Student: The target is bacterial large ribosomal subunit protein uL13: MNSKLVQPSYTAKKEDIKREWFLIDAKDYTLGRLASRIAKILQGKHKPTYTPYIDSGDFVVVVNAEKIKLSKDKKENKIYRRYSGYPGGLKEISFEQMQSKHPERIIQLAVKGMMPKTILAKHMMKKLKVYVGPDHPHQAQNPKEIKIENI

The starting design is a 77-residue minibinder: SVYDEIVEVMDDLIEFFNRIVKNGGPSLKELESILESLVERLAQAARQQGMEMEEAVMLILVLEEDLKELIEQHHHQ

Modelled complex:
Amino acid sequence: MNSKLVQPSYTAKKEDIKREWFLIDAKDYTLGRLASRIAKILQGKHKPTYTPYIDSGDFVVVVNAEKIKLSKDKKENKIYRRYSGYPGGLKEISFEQMQSKHPERIIQLAVKGMMPKTILAKHMMKKLKVYVGPDHPHQAQNPKEIKIENI
Amino acid sequence: SVYDEIVEVMDDLIEFFNRIVKNGGPSLKELESILESLVERLAQAARQQGMEMEEAVMLILVLEEDLKELIEQHHHQ
């Protein structure tokens, strides 16, 4: 009986997937909480139709990336040291300095660290759009502003 | 400590990349691909050692900045 069992796929085709656009203001959240929820949205885990081998996730636009909160004040002032291997190459950089230099990348890396390590997840990361300041170029997509608690 | 162990991994990755850059073979696109691979290796090492997320992100950013500086020095010299 089971030698010819073929499980038919009823999973939606690529063209059946409807993607939404969400807008999240980073000023309301800590980095860990924001990154965790964005990772769920990018994977489609917030949808009842979630399927682990298909990218059913949505687009996320993050604004005010430079205003993301950190979980502990002491770590914001911690000095990170490393040796570059060149004359005069010791670097001492605080988290505050890096946040001022690379605010978008901090959020991107935090989200990436909460995604699976697959080619599919690499494509899901492309739906994350992170911006400094209140403006973004996705007005045509009319992203829906949300609070991460509602996900 | 976990921090010191990850810094040692980071320093090894920087030295490896510096040798690739100095040997002069790879194109800019190839160097950027190698950079991304080394960043992922550091991220994995930090996660496996249980480093806190914010601390790991900081060290990854420092690595990225250093590797990008090496790429820029290669293309300006």
């Amino acid at each position: 009986m089971n030698s010819k069992l073929v499980q038919p796929s009823y999973t939606a085709k690529k063209e059946d997937i409807k993607r939404e656009w969400f807008l999240i203001d980073a000023k309301d959240y800590t980095l860990g909480r924001l990154a965790s929820r964005i990772a769920k949205i990018l994977q489609g885990k917030h949808k009842p139709t979630y399927t682990p081998y298909i990218d059913s996730g949505d687009f996320v636009v993050v604004v005010n990336a430079e205003k993301i909160k950190l979980s502990k004040d002491k770590k914001e002032n911690k000095i990170y040291r490393r040796y570059s291997g060149y004359p005069g190459g010791l670097k001492e950089i605080s988290f505050e300095q890096m946040q001022s230099k690379h605010p978008e990348r901090i959020i991107q890396l935090a989200v990436k660290g909460m995604m699976p390590k697959t080619i599919l997840a690499k494509h899901m990361m492309k739906k994350l759009k992170v911006y400094v300041g209140p403006d973004h170029p996705h007005q045509a997509q009319n992203p829906k502003e949300i609070k991460i608690e509602n996900i | 400590s976990v921090y010191d162990e990850i810094v040692e991994v980071m320093d090894d990755l920087i030295e490896f990349f510096n040798r690739i850059v100095k040997n002069g073979g790879p194109s800019l696109k190839e160097l950027e691909s190698i950079l991304e691979s080394l960043v992922e290796r550091l991220a994995q090492a930090a996660r496996q050692q249980g480093m806190e997320m914010e601390e790991a992100v900081m060290l990854i950013l420092v690595l990225e900045e250093d590797l990008k500086e090496l790429i820029e020095q290669h293309h300006h010299q």

How does it sit on the target?

Tutor: All structures and binding effects here are model predictions, not experimental findings. The binder's third helix makes most of the contact, laying M53, V57, M58, I60, L61 and V62 on a largely nonpolar target surface that includes L31, Y80, F95, M98, I106 and L109. Around this patch, acidic residues from helices 2 and 3 pair with the target's lysines and arginines, while helix 1 reaches target R81 and R82. This is our initial working design, the reference until a variant improves on it.

Student: Were the binder to carry V62A+E64G, how would it fare?

Tutor: Likely far worse, with no reliable bound pose. In helix 3, V62 rests against target R82 and M98, and E64 forms a salt bridge with target R105. Alanine offers less packing surface, while glycine removes the charge and tends to destabilize helices. Either substitution could be responsible.

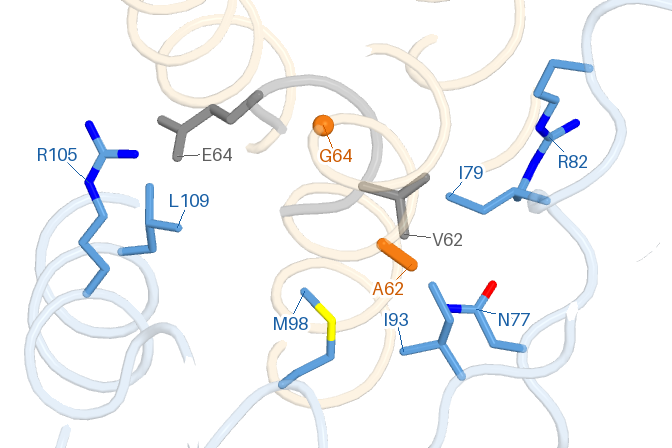
V62A+E64G near target R82, M98 and R105, with old side chains gray, new ones orange and target residues blue. The close-ups each come from a single predicted structure, whose polar contacts are dashed; the description keeps to bonds found in a majority of the models.

Student: Is M58L+D66E harmful or helpful?

Tutor: Helpful, by prediction, and both enter the working design. In helix 3, M58 touches target Y80, I93, S94, F95 and M98; leucine keeps Y80 and F95 but trades the others for K78 and I79. D66 pairs with target R82 and K91, the longer glutamate with K91 alone. Binder M10 also gains target Y80. The less flexible leucine may fit more readily, but neither substitution can be credited separately.

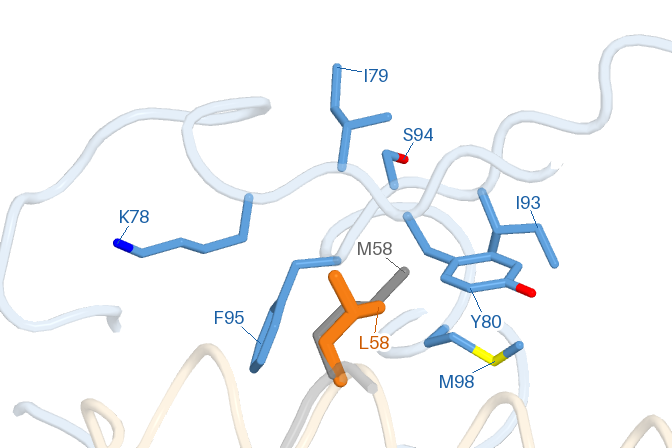
M58L among target K78, I79, Y80, F95 and M98.

Student: Verdict on L59Q?

Tutor: Predicted to be severely detrimental. L59, in helix 3, lies against the ring of target Y80, and with glutamine the binder cannot be placed confidently. A polar amide is probably a poor replacement for that nonpolar contact.

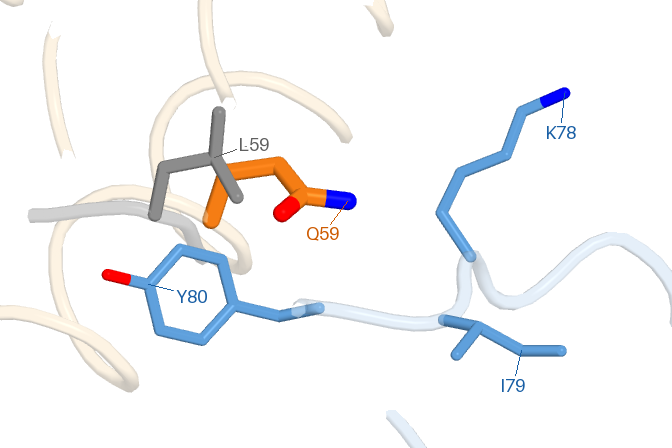
L59Q beside target K78, I79 and Y80.

Student: How would you categorise the effect of V62W on affinity?

Tutor: About neutral, as modelled, so valine stays. V62 now touches target Y80, I93 and M98. Tryptophan keeps the latter two and reaches target R82, K91 and E92, but binder M10 and E55 lose packing on target Y80 and K78, respectively. There seems to be room for a large ring, with gains and losses roughly cancelling.

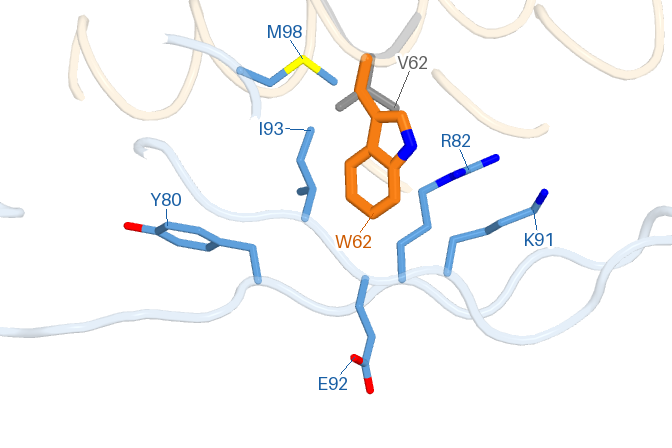
V62W among target R82, K91, E92, I93 and M98.

Student: Is the V57M variant a weaker or stronger partner?

Tutor: Much weaker, the prediction suggests, and no dependable pose emerges. V57 of helix 3 nestles among target F95, I106, L109 and A110. Methionine is also nonpolar, so its extra length is the likely problem in a snug site.

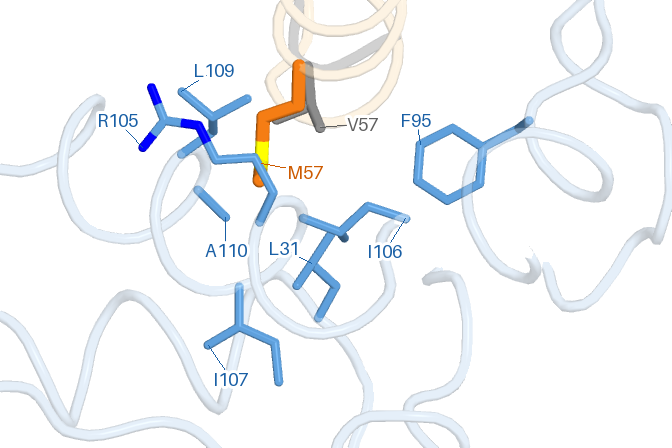
V57M overlaid on the earlier design's pose, near target F95, I106, L109 and A110.

Student: What's the binding verdict on I60F?

Tutor: Unfavorable, with far weaker binding predicted. Both side chains touch target L109 from helix 3, but with phenylalanine, binder M53 loses target L31 and binder V57 loses target F95. The bulky ring may disturb how the rest of the helix settles.

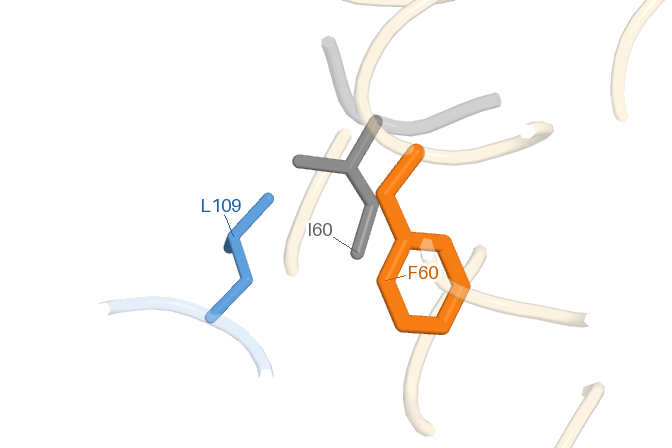
I60F against target L109.

Student: How would a binder carrying E40Q compare with the working design?

Tutor: Likely worse. E40, in helix 2, forms a salt bridge with target K112, whereas glutamine only grazes K112 and K117. Binder E54 also loses its hydrogen bond to the backbone of target S71. Since glutamine is nearly the same size as glutamate, the missing charge is the natural explanation.

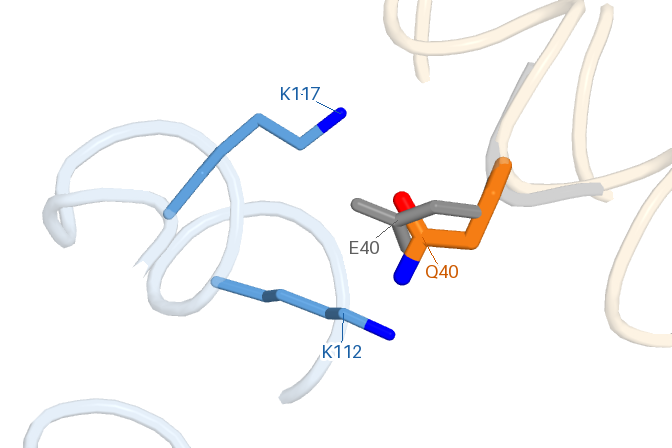
E40Q near target K112 and K117.

Student: Does E36L+E65K help or harm?

Tutor: It is expected to do great harm, leaving the pose uncertain. E36 in helix 2 only brushes target K122, while E65 in helix 3 touches target M98 and pairs with K101. A lysine at 65 could repel K101, and both substitutions make the binder less negative against a basic surface. Their shares cannot be separated.

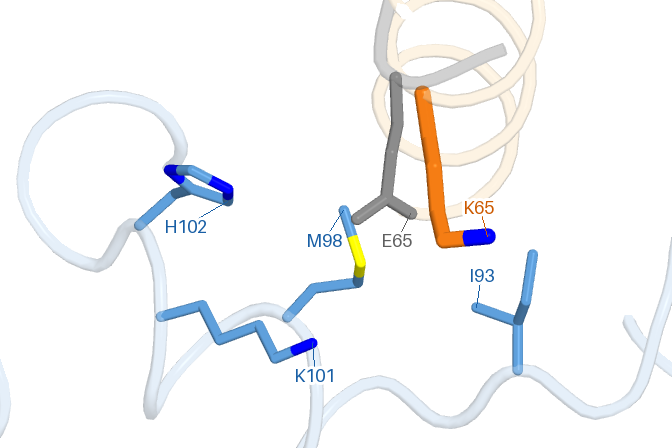
E65K near target M98, K101 and H102.

Student: Your verdict on L61F?

Tutor: Highly detrimental, by prediction. L61 sits mid-interface on helix 3, among target M98, H102, R105, I106 and L109. Phenylalanine keeps all but I106, and binder L58 and L59 both lose target Y80. The rigid ring probably fits less deeply and displaces its neighbours.

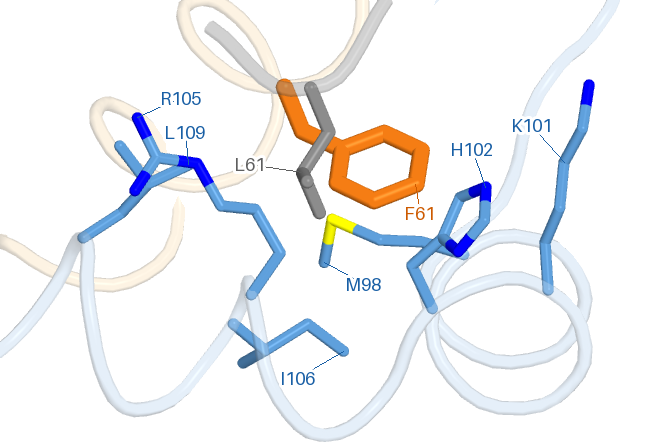
L61F among target M98, H102, R105, I106 and L109.

Student: Is L59A+I60E affinity-enhancing, affinity-reducing or neutral?

Tutor: Strongly affinity-reducing, as computed. Alanine gives up the contact L59 makes with target Y80. Glutamate at 60 still touches target L109 and adds a salt bridge with K112, but the binder shifts and its M10 also leaves Y80. The new charge pair apparently cannot offset the disrupted packing, though either substitution could cause the loss.

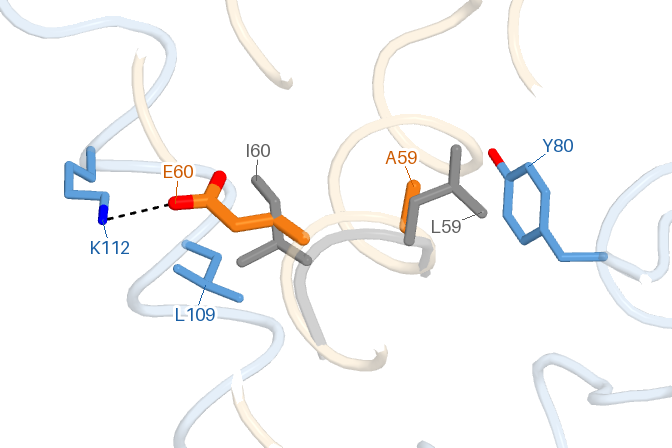
L59A+I60E near target Y80, L109 and K112.

Student: Does V62Y make a weaker or stronger partner?

Tutor: Weaker, according to the prediction. Tyrosine touches target Y80, I93 and M98 just as valine does, so these contacts don't explain it. Because tryptophan is tolerated, size alone is an unlikely cause; the hydroxyl may be poorly accommodated.

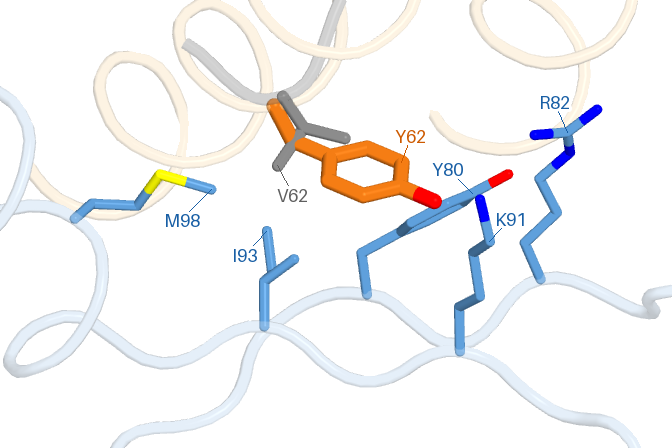
V62Y beside target Y80, I93 and M98.

Student: What's the binding verdict on D11N?

Tutor: Favorable, with stronger binding predicted, so N11 joins the working design. In helix 1, D11 makes only glancing contact with target Y80 and R82. Asparagine hydrogen-bonds to Y80 and lies against R82. Its neutral amide can both donate and accept hydrogen bonds and costs less to remove from water, which may suit this spot.

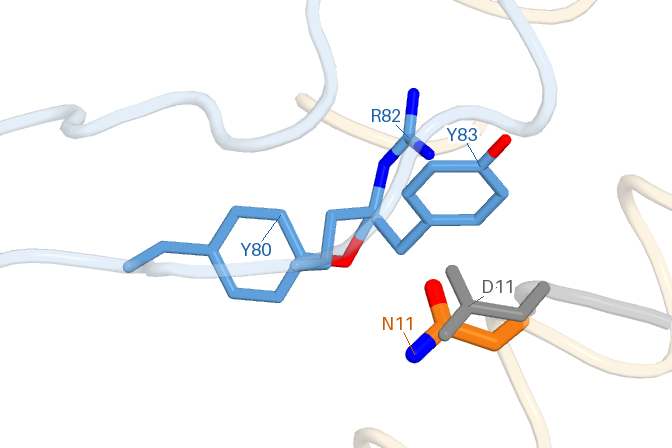
D11N beside target Y80, R82 and Y83.

Student: Were the binder to carry E15A+E64R, how would it do?

Tutor: Likely far worse, without a trustworthy pose. E15 in helix 1 has no consistent target contact, whereas E64 pairs with target R105 and touches L109. Facing R105 with another arginine is the obvious suspect, although E15A could contribute.

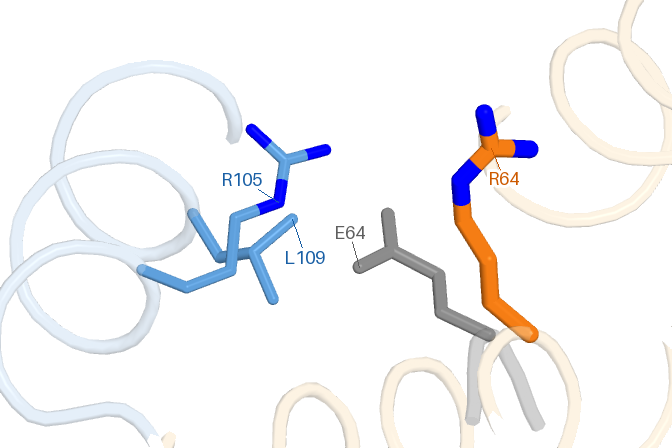
E64R overlaid on the earlier design's pose, near target R105 and L109.

Student: Is V62T harmful or helpful?

Tutor: Harmful, as modelled. Threonine resembles valine in shape but swaps a methyl for a hydroxyl. It loses target Y80 and scarcely reaches I93 and M98. Together with the tyrosine result, this suggests the site prefers nonpolar surface to a hydroxyl.

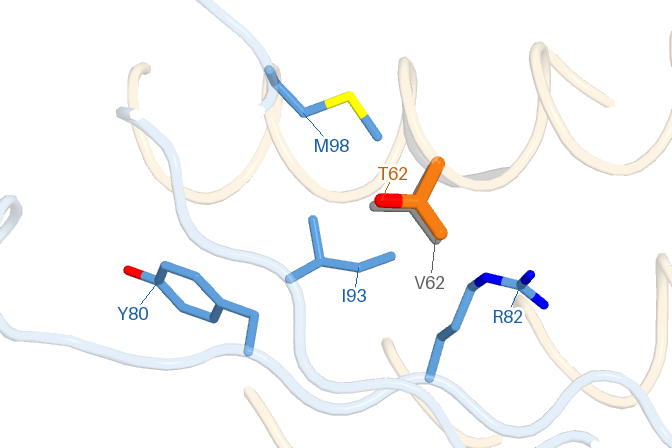
V62T near target Y80, I93 and M98.

Student: Verdict on Y3M+R47Y?

Tutor: Predicted to be detrimental. Y3 in helix 1 leans on target K78, and methionine finds no lasting contact. R47 in helix 2 sits near the similarly charged target K117, while tyrosine touches target G113 instead. Any relief from repulsion seems outweighed, but it is unclear which substitution costs more.

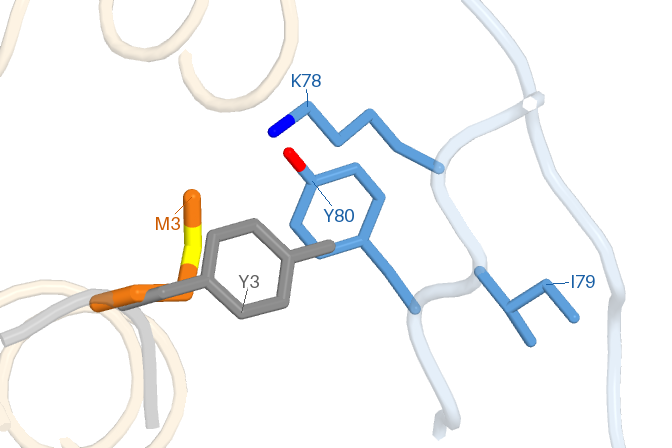
Y3M near target K78, I79 and Y80.

Student: How would you categorise R47L?

Tutor: Sharply affinity-reducing, by prediction. Leucine also removes the positive charge near target K117 and touches G113, and the binder shifts its pose. The contacts don't readily explain so large a loss. Arginine may help hold the binder's shape or orientation, so an apparent charge clash is not always safe to remove.

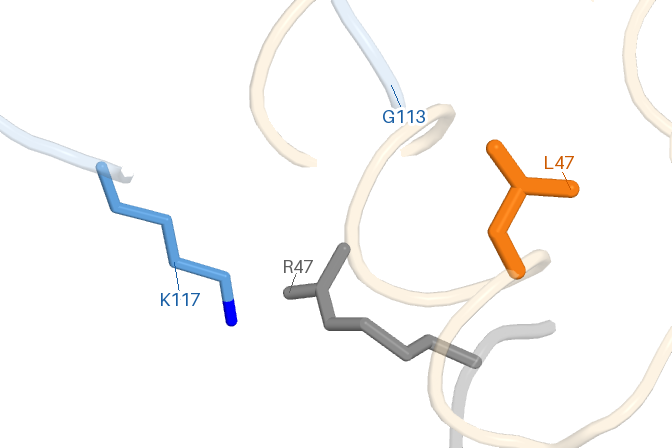
R47L near target G113 and K117.

Student: Is the E65V variant a weaker or stronger partner?

Tutor: Stronger, the prediction indicates, and V65 is carried forward. Glutamate's packing and salt bridge with target K101 give way to valine resting on target H102. An exposed salt bridge often yields little because water competes for both charges, so a compact nonpolar contact may be worth more here.

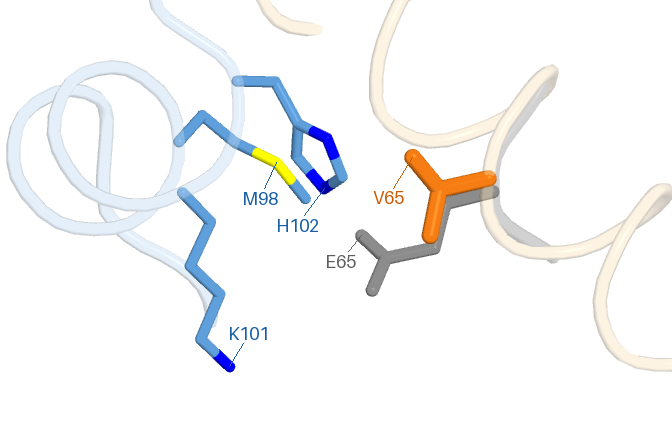
E65V beside target M98, K101 and H102.

Student: And the binding verdict on E66A?

Tutor: No real change is predicted, so the working design keeps E66. Glutamate forms salt bridges with target R82 and K91, while alanine makes no stable contact. Binder E55 also loses its bridge to target K78. These peripheral charge pairs seem to add little overall.

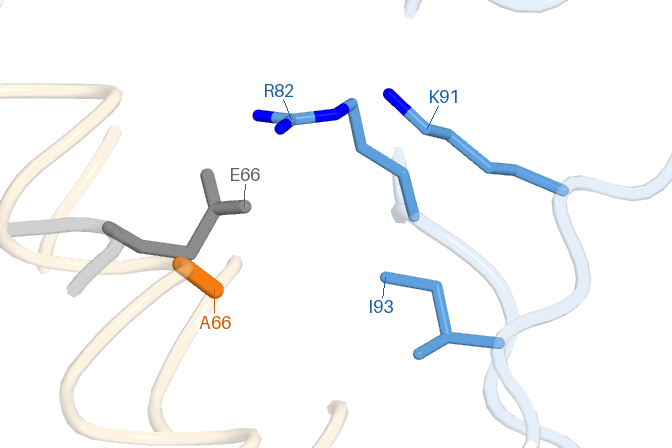
E66A near target R82, K91 and I93.

Student: How would the binder fare with E64I?

Tutor: Likely far worse, with no convincing pose. Isoleucine cannot replace the salt bridge from E64 to target R105. Here position 64 changes alone, which suggests that losing this pair could also account for the variants containing E64G and E64R.

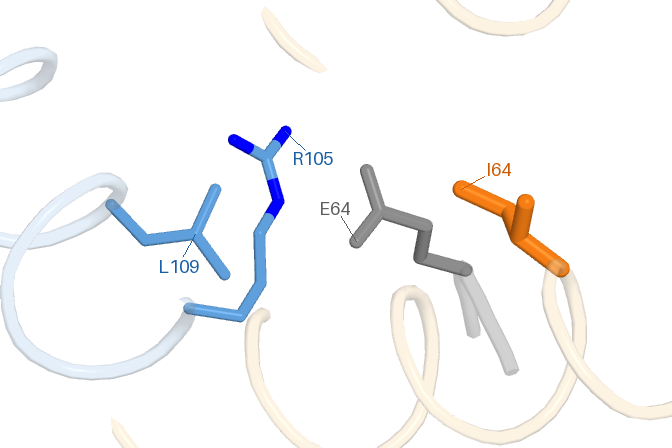
E64I overlaid on the earlier design's pose, near target R105 and L109.

Student: Which design comes out best overall?

Tutor: The one carrying D11N+M58L+E65V+D66E, predicted to be far better than the start and to have a confidently modelled interface: SVYDEIVEVMNDLIEFFNRIVKNGGPSLKELESILESLVERLAQAARQQGMEMEEAVLLILVLEVELKELIEQHHHQ

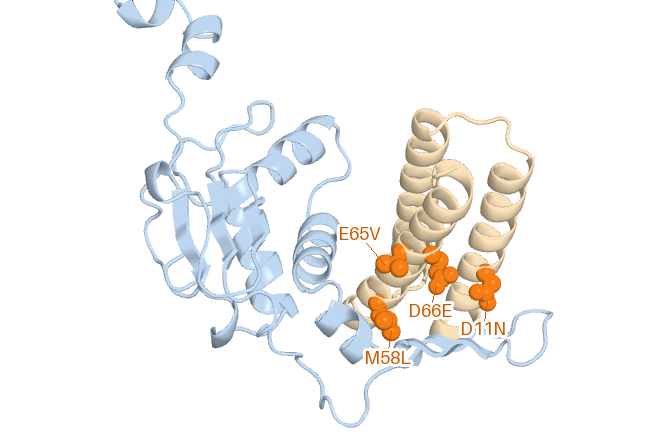
The final complex, with the target pale blue, the binder pale orange and the side chains from D11N+M58L+E65V+D66E as orange spheres.

Student: So what does this target want from a binder?

Tutor: The predictions favor a closely fitted nonpolar face on helix 3. Binder V57, L58, I60 and L61 cover the target patch around F95, M98, I106 and L109, and V65 extends that face to H102. Target Y80 is another focus, met by binder V7, M10, L59 and V62 and by a hydrogen bond from the neutral amide of N11. Binder position 62 accepts valine or tryptophan but does worse with threonine or tyrosine.

Among the binder's charges, the predictions favor glutamate at 64 opposite target R105, and retaining E40 and R47, although E40 shows no salt bridge in the final complex and the role of R47 is unexplained. The charge at 66 appears dispensable. They argue against longer or aromatic replacements such as V57M, I60F and L61F, against a polar side chain at 59, and, less certainly, against positive charges at 64 or 65 facing this basic target.